Student: The site on this target, the bacterial thiamine biosynthesis protein ThiS, has a lone isoleucine, on a strand just after two arginines. The binder is a nanobody, and both chains are numbered sequentially.

Target: MAQETSGELKLTVNGEMRRIAAGATIADLVESLGLNPQKVAVEHNAEIAPRSTLADVALADGDVLEIVHFVGGG

Starting binder: QVQLQESGGGLVQAGGSLRLSCAGSGRSLSDFLVAWFRQAPGKEREFVSSISLLRNRPVYRDSVKGRFTIARDNAANAVYLQMNSLKPEDTAVYYCAAYSLAEGSDYWGQGTQVTVSS

A model of the two together, with the target as the first chain:
């Protein structure tokens, strides 16, 4: 069940805390980081989030995301 | 930095309508997830609505669904909250917030008062 007490989410993104209002999806997060959703790998709460689902998965308070951008050699 | 200025609040009778505006300056609001919160005296601030960067997807708290509509106008550098069928329980100071996950920062306006009388 979603929490409504504050409506502000606290996330951990690549090890750093970020705040955002309820309603954001993983795709919104990726885009807000300046990354191409088609060129990332996302681990959401220790599970791989398939790229085809990123726009449909709402972020929740306490979510932990690891996002890796594919750059070909790095 | 982005500076946010809310406007459009006021006194309205129950059943009436108001349109709140959140005007951004300094930076484009298209770079932010934008949200409205409200706070009534003696209560905690509560989420009202948000609009995402991707697809402009709206989210609403349950008590305002069907009555409030959030919209983004990037040409005007503004986000709006159309509030219809207002009830006395909607009385609060309404705040606009802009979130940038890339910077890990959030920006807030000063608020606009909405008062709904019977």
């Amino acid at each position: 069940m979603a929490q409504e007490t504050s409506g502000e989410l606290k996330l951990t993104v690549n090890g750093e805390m970020r705040r955002i209002a309820a309603g954001a999806t993983i795709a919104d997060l990726v885009e807000s980081l300046g990354l191409n959703p088609q060129k990332v790998a996302v681990e959401h709460n220790a599970e791989i989030a398939p790229r085809s689902t990123l726009a449909d998965v709402a972020l929740a308070d306490g979510d932990v995301l690891e996002i890796v951008h594919f750059v070909g050699g790095g | 930095q982005v500076q946010l200025q809310e406007s459009g609040g006021g006194l309205v009778q129950a059943g009436g309508s108001l349109r709140l505006s959140c005007a951004g300056s300094g930076r484009s609001l298209s770079d932010f997830l934008v949200a409205w919160f409200r706070q009534a005296p003696g209560k905690e601030r509560e989420f009202v609505s948000s609009i995402s960067l991707l697809r402009n997807r709206p989210v609403y708290r349950d008590s305002v669904k069907g009555r409030f509509t959030i919209a983004r106008d990037n040409a005007a550098n503004a986000v709006y909250l159309q509030m219809n069928s207002l009830k006395p329980e909607d009385t609060a100071v309404y705040y606009c917030a802009a979130y940038s996950l890339a910077e890990g920062s959030d920006y807030w306006g000063q608020g606009t008062q909405v008062t709904v009388s019977s």

Tutor: Every structure and change in binding here comes from computation, not experiment. Each step edits the baseline, the best design so far.

Student: The binder's L53, in CDR2, grazes the target's D28 and S32. Does L53D improve affinity?

Tutor: No, predicted affinity drops. No reliable pose emerges, but aspartate would probably be repelled by the target's D28 and E31.

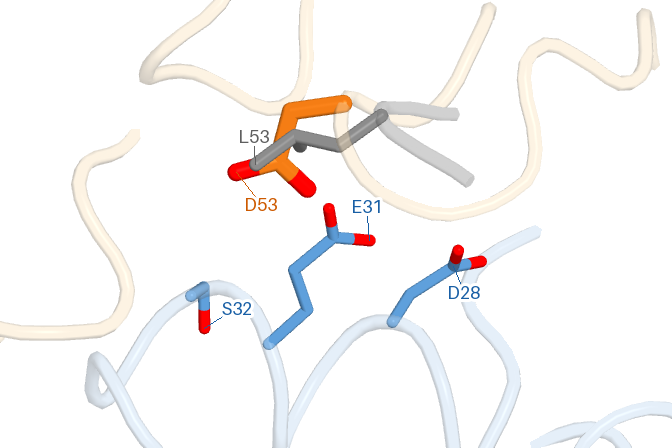
L53D overlaid on the earlier pose near D28, E31 and S32, with the old side chain gray, the new one orange and target residues blue. Throughout, dashed lines are the polar contacts of just the one model drawn; the text counts only contacts that most of the models share.

Student: Y99, in CDR3, hydrogen-bonds to the target's E8 and lies against E8, R19, I20 and A21. Does Y99N bind more tightly or more loosely?

Tutor: More loosely, in the prediction, and its placement is uncertain. Asparagine can hydrogen-bond but likely cannot cover what the ring does.

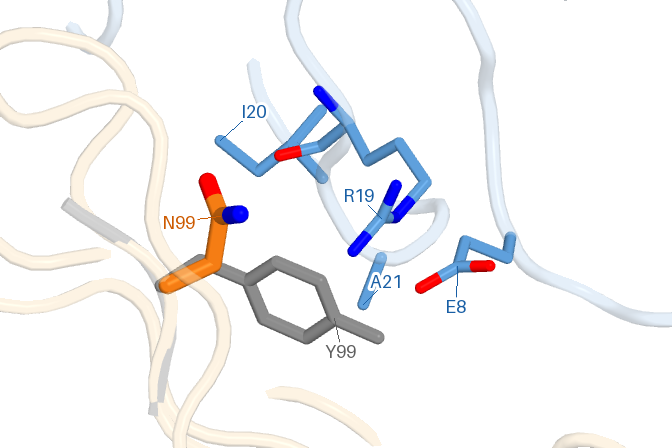
Y99N overlaid on the earlier pose near the target's E8, R19, I20 and A21.

Student: L54 rests on the target's A27 and E31, with a backbone hydrogen bond to D28. Is L54D a poorer binder?

Tutor: No, it is predicted to be equivalent, so the baseline stays. Aspartate only brushes E31, while the binder's F37 and E44 gain contacts near the target's N-terminus, perhaps compensating.

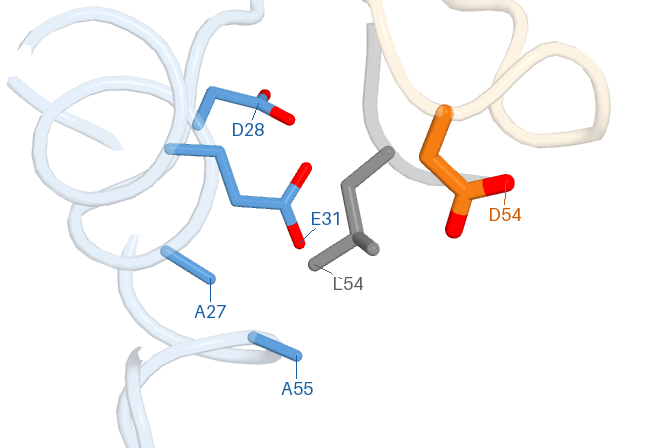
L54D with the target's A27, D28, E31 and A55.

Student: The binder's L33, in CDR1, sits against the target's I20, A21 and A24. Should I expect L33N to leave binding intact or change it?

Tutor: Expect a change for the worse. There is no dependable pose, but a small polar amide seems a poor cover for that nonpolar patch.

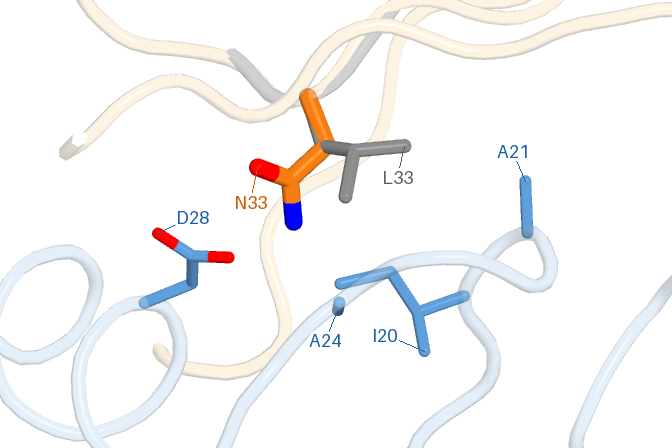
L33N overlaid on the earlier pose near the target's I20, A21, A24 and D28.

Student: Back to Y99, lying across the target's E8 and R19 to A21. Would Y99S help or hurt?

Tutor: It is predicted to hurt, and the pose is unresolved. Serine keeps a hydroxyl but presumably lacks tyrosine's reach and surface.

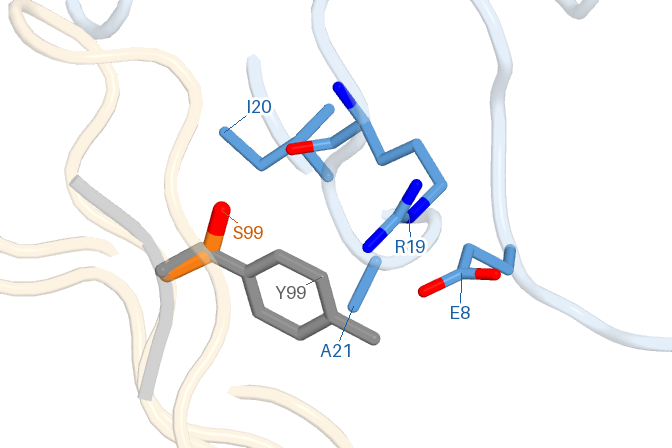
Y99S overlaid on the earlier pose near the target's E8, R19, I20 and A21.

Student: D106, in CDR3, forms a salt bridge with the target's R19 but sits near its acidic E8. Does D106R make the binder stickier?

Tutor: Yes, stickier by prediction, and it becomes the baseline. Arginine bridges to E8 and packs against both E8 and R19, which may outweigh sharing R19's charge. The binder's framework also gains contacts, including a backbone hydrogen bond from R45 to the target's S6, while L54 lets go of the target's A27 and D28.

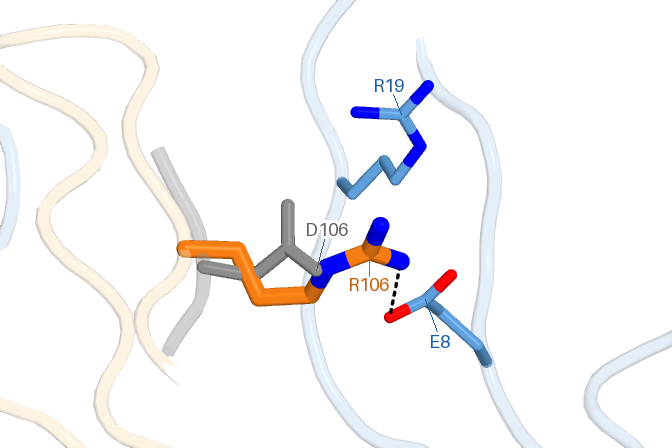
D106R with the target's E8 and R19.

Student: Y99 retains its hydrogen bond to the target's E8 and its packing along R19 to A21. Does Y99G improve affinity?

Tutor: No, computed affinity drops sharply, with no trustworthy pose. Glycine removes the side chain and may loosen the loop. Like asparagine and serine, it suggests the ring matters.

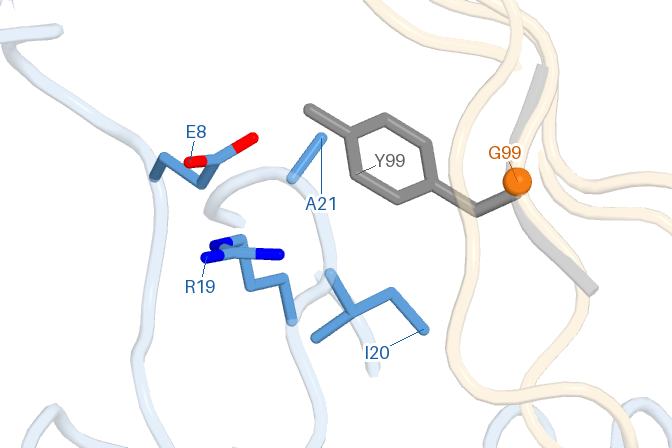
Y99G overlaid on the earlier pose near the target's E8, R19, I20 and A21.

Student: The binder's L33 now touches the target's I20 and A24. Does L33Y bind more tightly or more loosely?

Tutor: Much more tightly, by prediction, so it joins D106R in the baseline. Tyrosine keeps those contacts and reaches the target's D28, probably covering the patch more fully. The gain comes despite the binder's S50 losing a hydrogen bond to the target's A22 backbone.

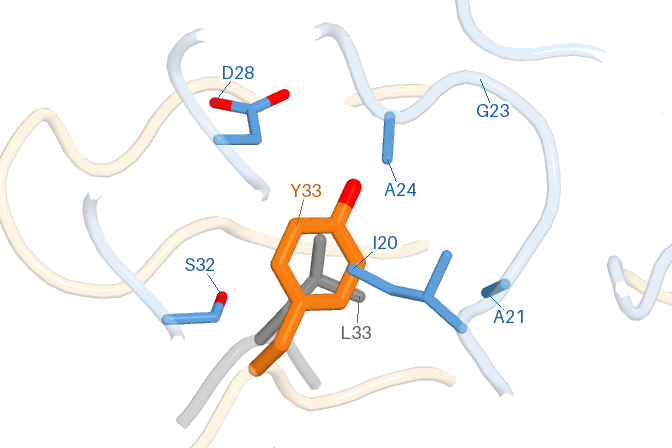
L33Y with the target's I20, A21, G23, A24, D28 and S32.

Student: L53 now leans on the target's S32. Is L53R a poorer binder?

Tutor: No, it is a better predicted binder, and the edit is carried forward. Residue 53 now makes a backbone hydrogen bond to the target's E31, although the binder's A102 loses one to S32. No salt bridge appears at 53, but positive charge plausibly suits this acidic helix, which would also account for L53D.

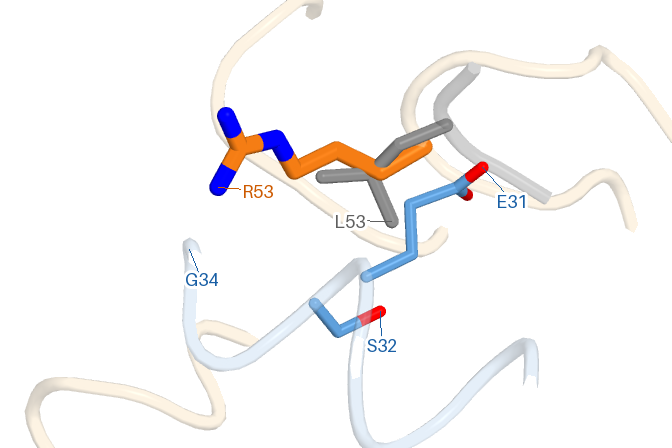
L53R with the target's E31, S32 and G34.

Student: S52 only skims the target's D28 and E31. Should I expect S52G to leave binding intact or change it?

Tutor: Expect a change, much for the worse. Glycine holds no lasting contact, and the binder's R53 trades its bond to E31 for one to the target's S32 backbone. Serine may be supporting the shape of CDR2.

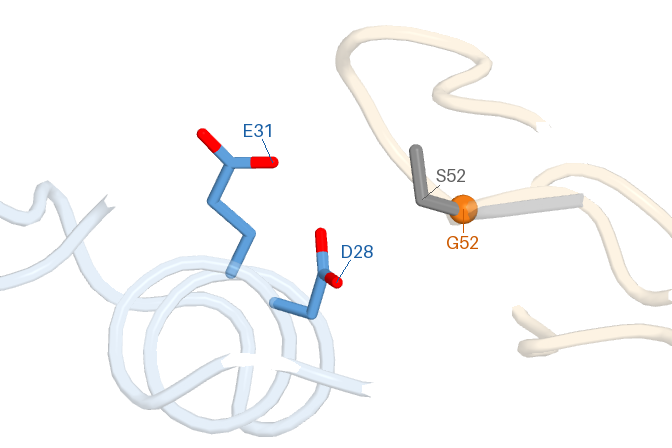
S52G with the target's D28 and E31.

Student: R53 has that backbone hydrogen bond to the target's E31. Would R53Y help or hurt?

Tutor: The prediction is that it hurts. Tyrosine lies against the target's E31 and S32, but the bond and the positive charge are gone. Bulk alone apparently cannot replace them.

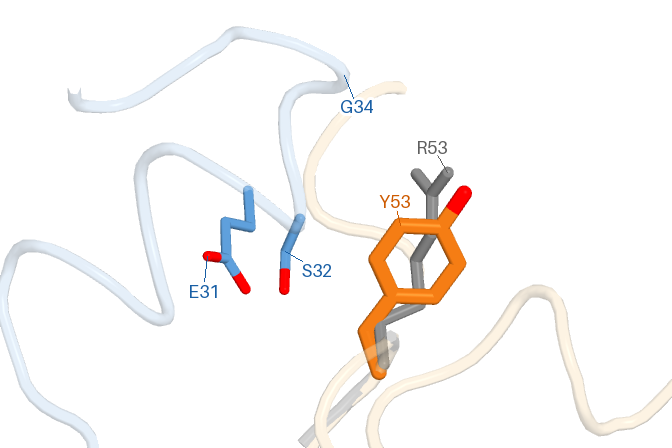
R53Y with the target's E31, S32 and G34.

Student: R55 forms salt bridges with the target's D28 and E31, and also meets E31 through packing and a backbone hydrogen bond. Does R55H make the binder stickier?

Tutor: No, less sticky in the model. Histidine manages only a hydrogen bond to E31. It is shorter and mostly uncharged, so it probably cannot engage both acids.

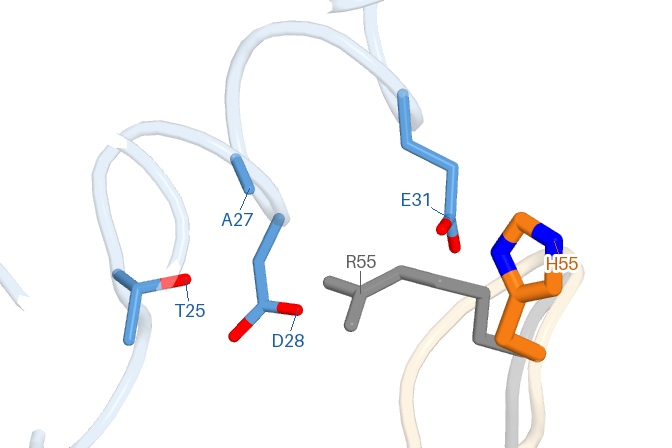
R55H with the target's T25, A27, D28 and E31.

Student: S50 now lightly touches the target's A21 and A22. Does S50N improve affinity?

Tutor: No, predicted affinity falls steeply. Asparagine gains a hydrogen bond to the A22 backbone, but the binder's R53 and L54 lose their backbone bonds to the target's E31, and R55 its packing there. The larger side chain may shift CDR2 along the target.

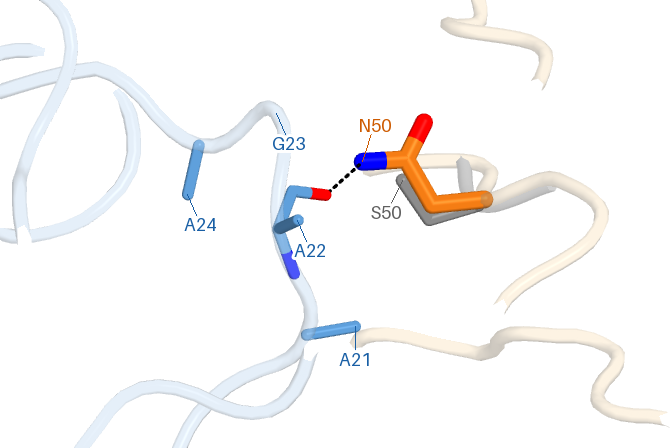
S50N with the target's A21, A22, G23 and A24.

Student: Take R55 again, bridging the target's D28 and E31. Does R55E bind more tightly or more loosely?

Tutor: Far more loosely, as modelled. Glutamate keeps no stable contact and is likely repelled by both acids. Together with histidine, it points to a need for positive charge.

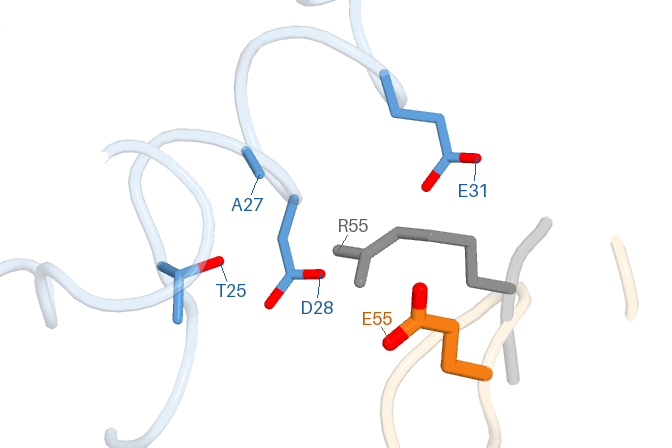
R55E with the target's T25, A27, D28 and E31.

Student: Y33 covers the target's I20, A24 and D28. Is Y33K a poorer binder?

Tutor: Yes, a much poorer one by prediction, with no settled pose. Lysine might seem a partner for D28, but it lacks a flat face and would probably put charge against the nonpolar patch.

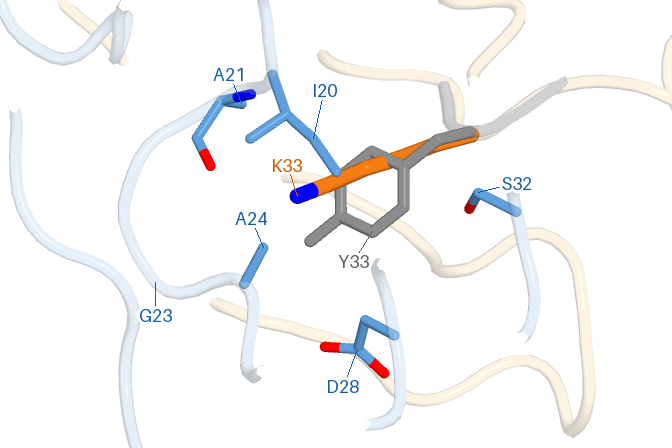
Y33K overlaid on the earlier pose near the target's I20, A21, G23, A24, D28 and S32.

Student: R57 hydrogen-bonds to the target's G23 backbone and forms a salt bridge with D28. Should I expect R57S to leave binding intact or change it?

Tutor: Expect a large change for the worse. Serine seems too short for either partner, and the binder's residues 53 to 55 loosen their hold on the target's E31. New hydrogen bonds to the target's A22 and A24 backbone apparently fail to compensate.

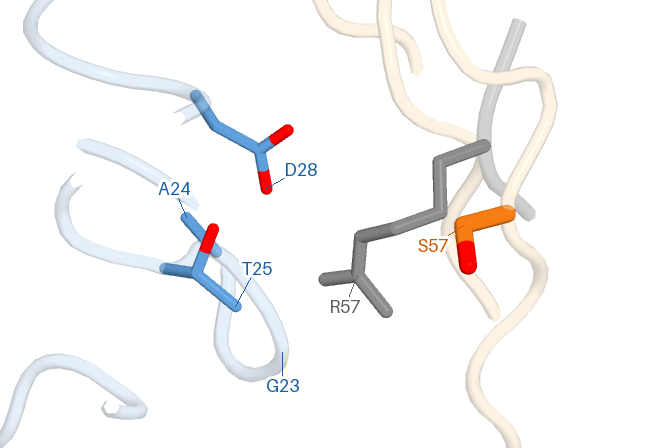
R57S with the target's G23, A24, T25 and D28.

Student: Return to S50 and its faint contact with the target's A21 and A22. Would S50T help or hurt?

Tutor: It is predicted to hurt badly. Threonine touches them just as faintly, and the binder's Y33, F47 and Y99 even gain packing nearby, so the contacts don't explain it. Since asparagine also fares poorly, there may be little room beyond serine.

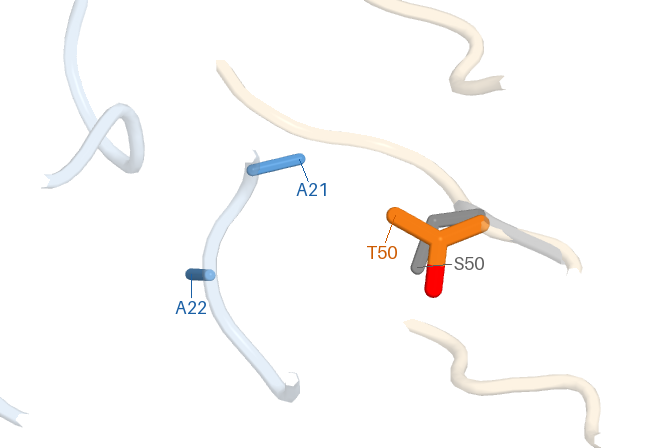
S50T with the target's A21 and A22.

Student: Consider Y33 again, against the target's I20, A24 and D28. Does Y33H make the binder stickier?

Tutor: No, far less sticky in the prediction. Histidine keeps I20 and A24 but misses D28, and the binder's CDR2 loses hydrogen bonds and packing at the target's E31. A smaller, more polar ring seems insufficient.

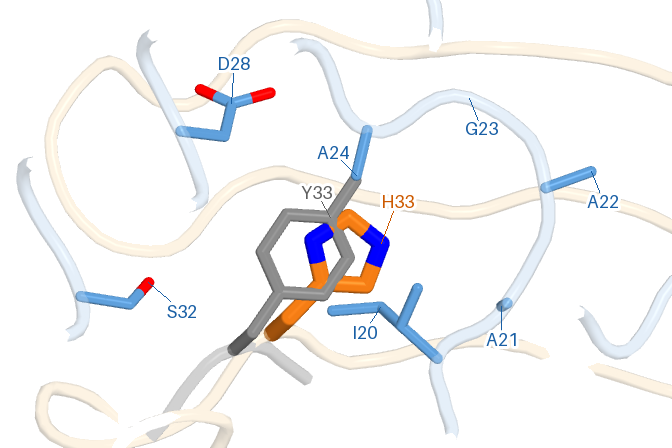
Y33H with the target's I20, A21, A22, G23, A24, D28 and S32.

Student: Which design is best overall?

Tutor: L33Y+L53R+D106R. It is predicted to bind far better than the start, with a confidently modelled interface.

Final binder: QVQLQESGGGLVQAGGSLRLSCAGSGRSLSDFYVAWFRQAPGKEREFVSSISRLRNRPVYRDSVKGRFTIARDNAANAVYLQMNSLKPEDTAVYYCAAYSLAEGSRYWGQGTQVTVSS

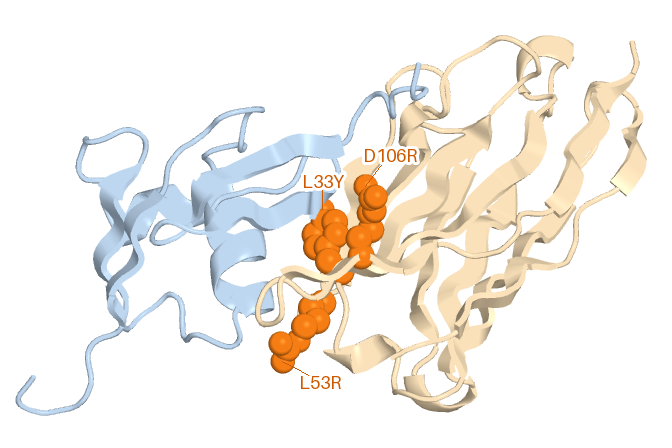
The final complex, with the target pale blue, the binder pale orange and side chains that differ from the start as orange spheres.

Student: What does this target want from a binder?

Tutor: The predictions favor broad aromatic side chains around the target's I20: tyrosine at binder position 33, spanning to A24 and D28, and tyrosine at 99, hydrogen-bonding to E8. They also favor arginine facing the target's acids, with 55 bridging D28 and E31, 57 bridging D28, 53 beside E31, and 106 paired with E8.

In the model, the binder's L101 packs among the target's I20, L29 and L33, and its framework F37, R45 and F47 hold the target's N-terminal stretch, though no edit tests these. Position 54 tolerates aspartate in the starting design.

The predictions argue against acids at binder positions 53 and 55, small or charged substitutes for the tyrosines, and shortening R57. They also favor leaving serine at 50 and 52, where even a residue that scarcely meets the target can be costly to change.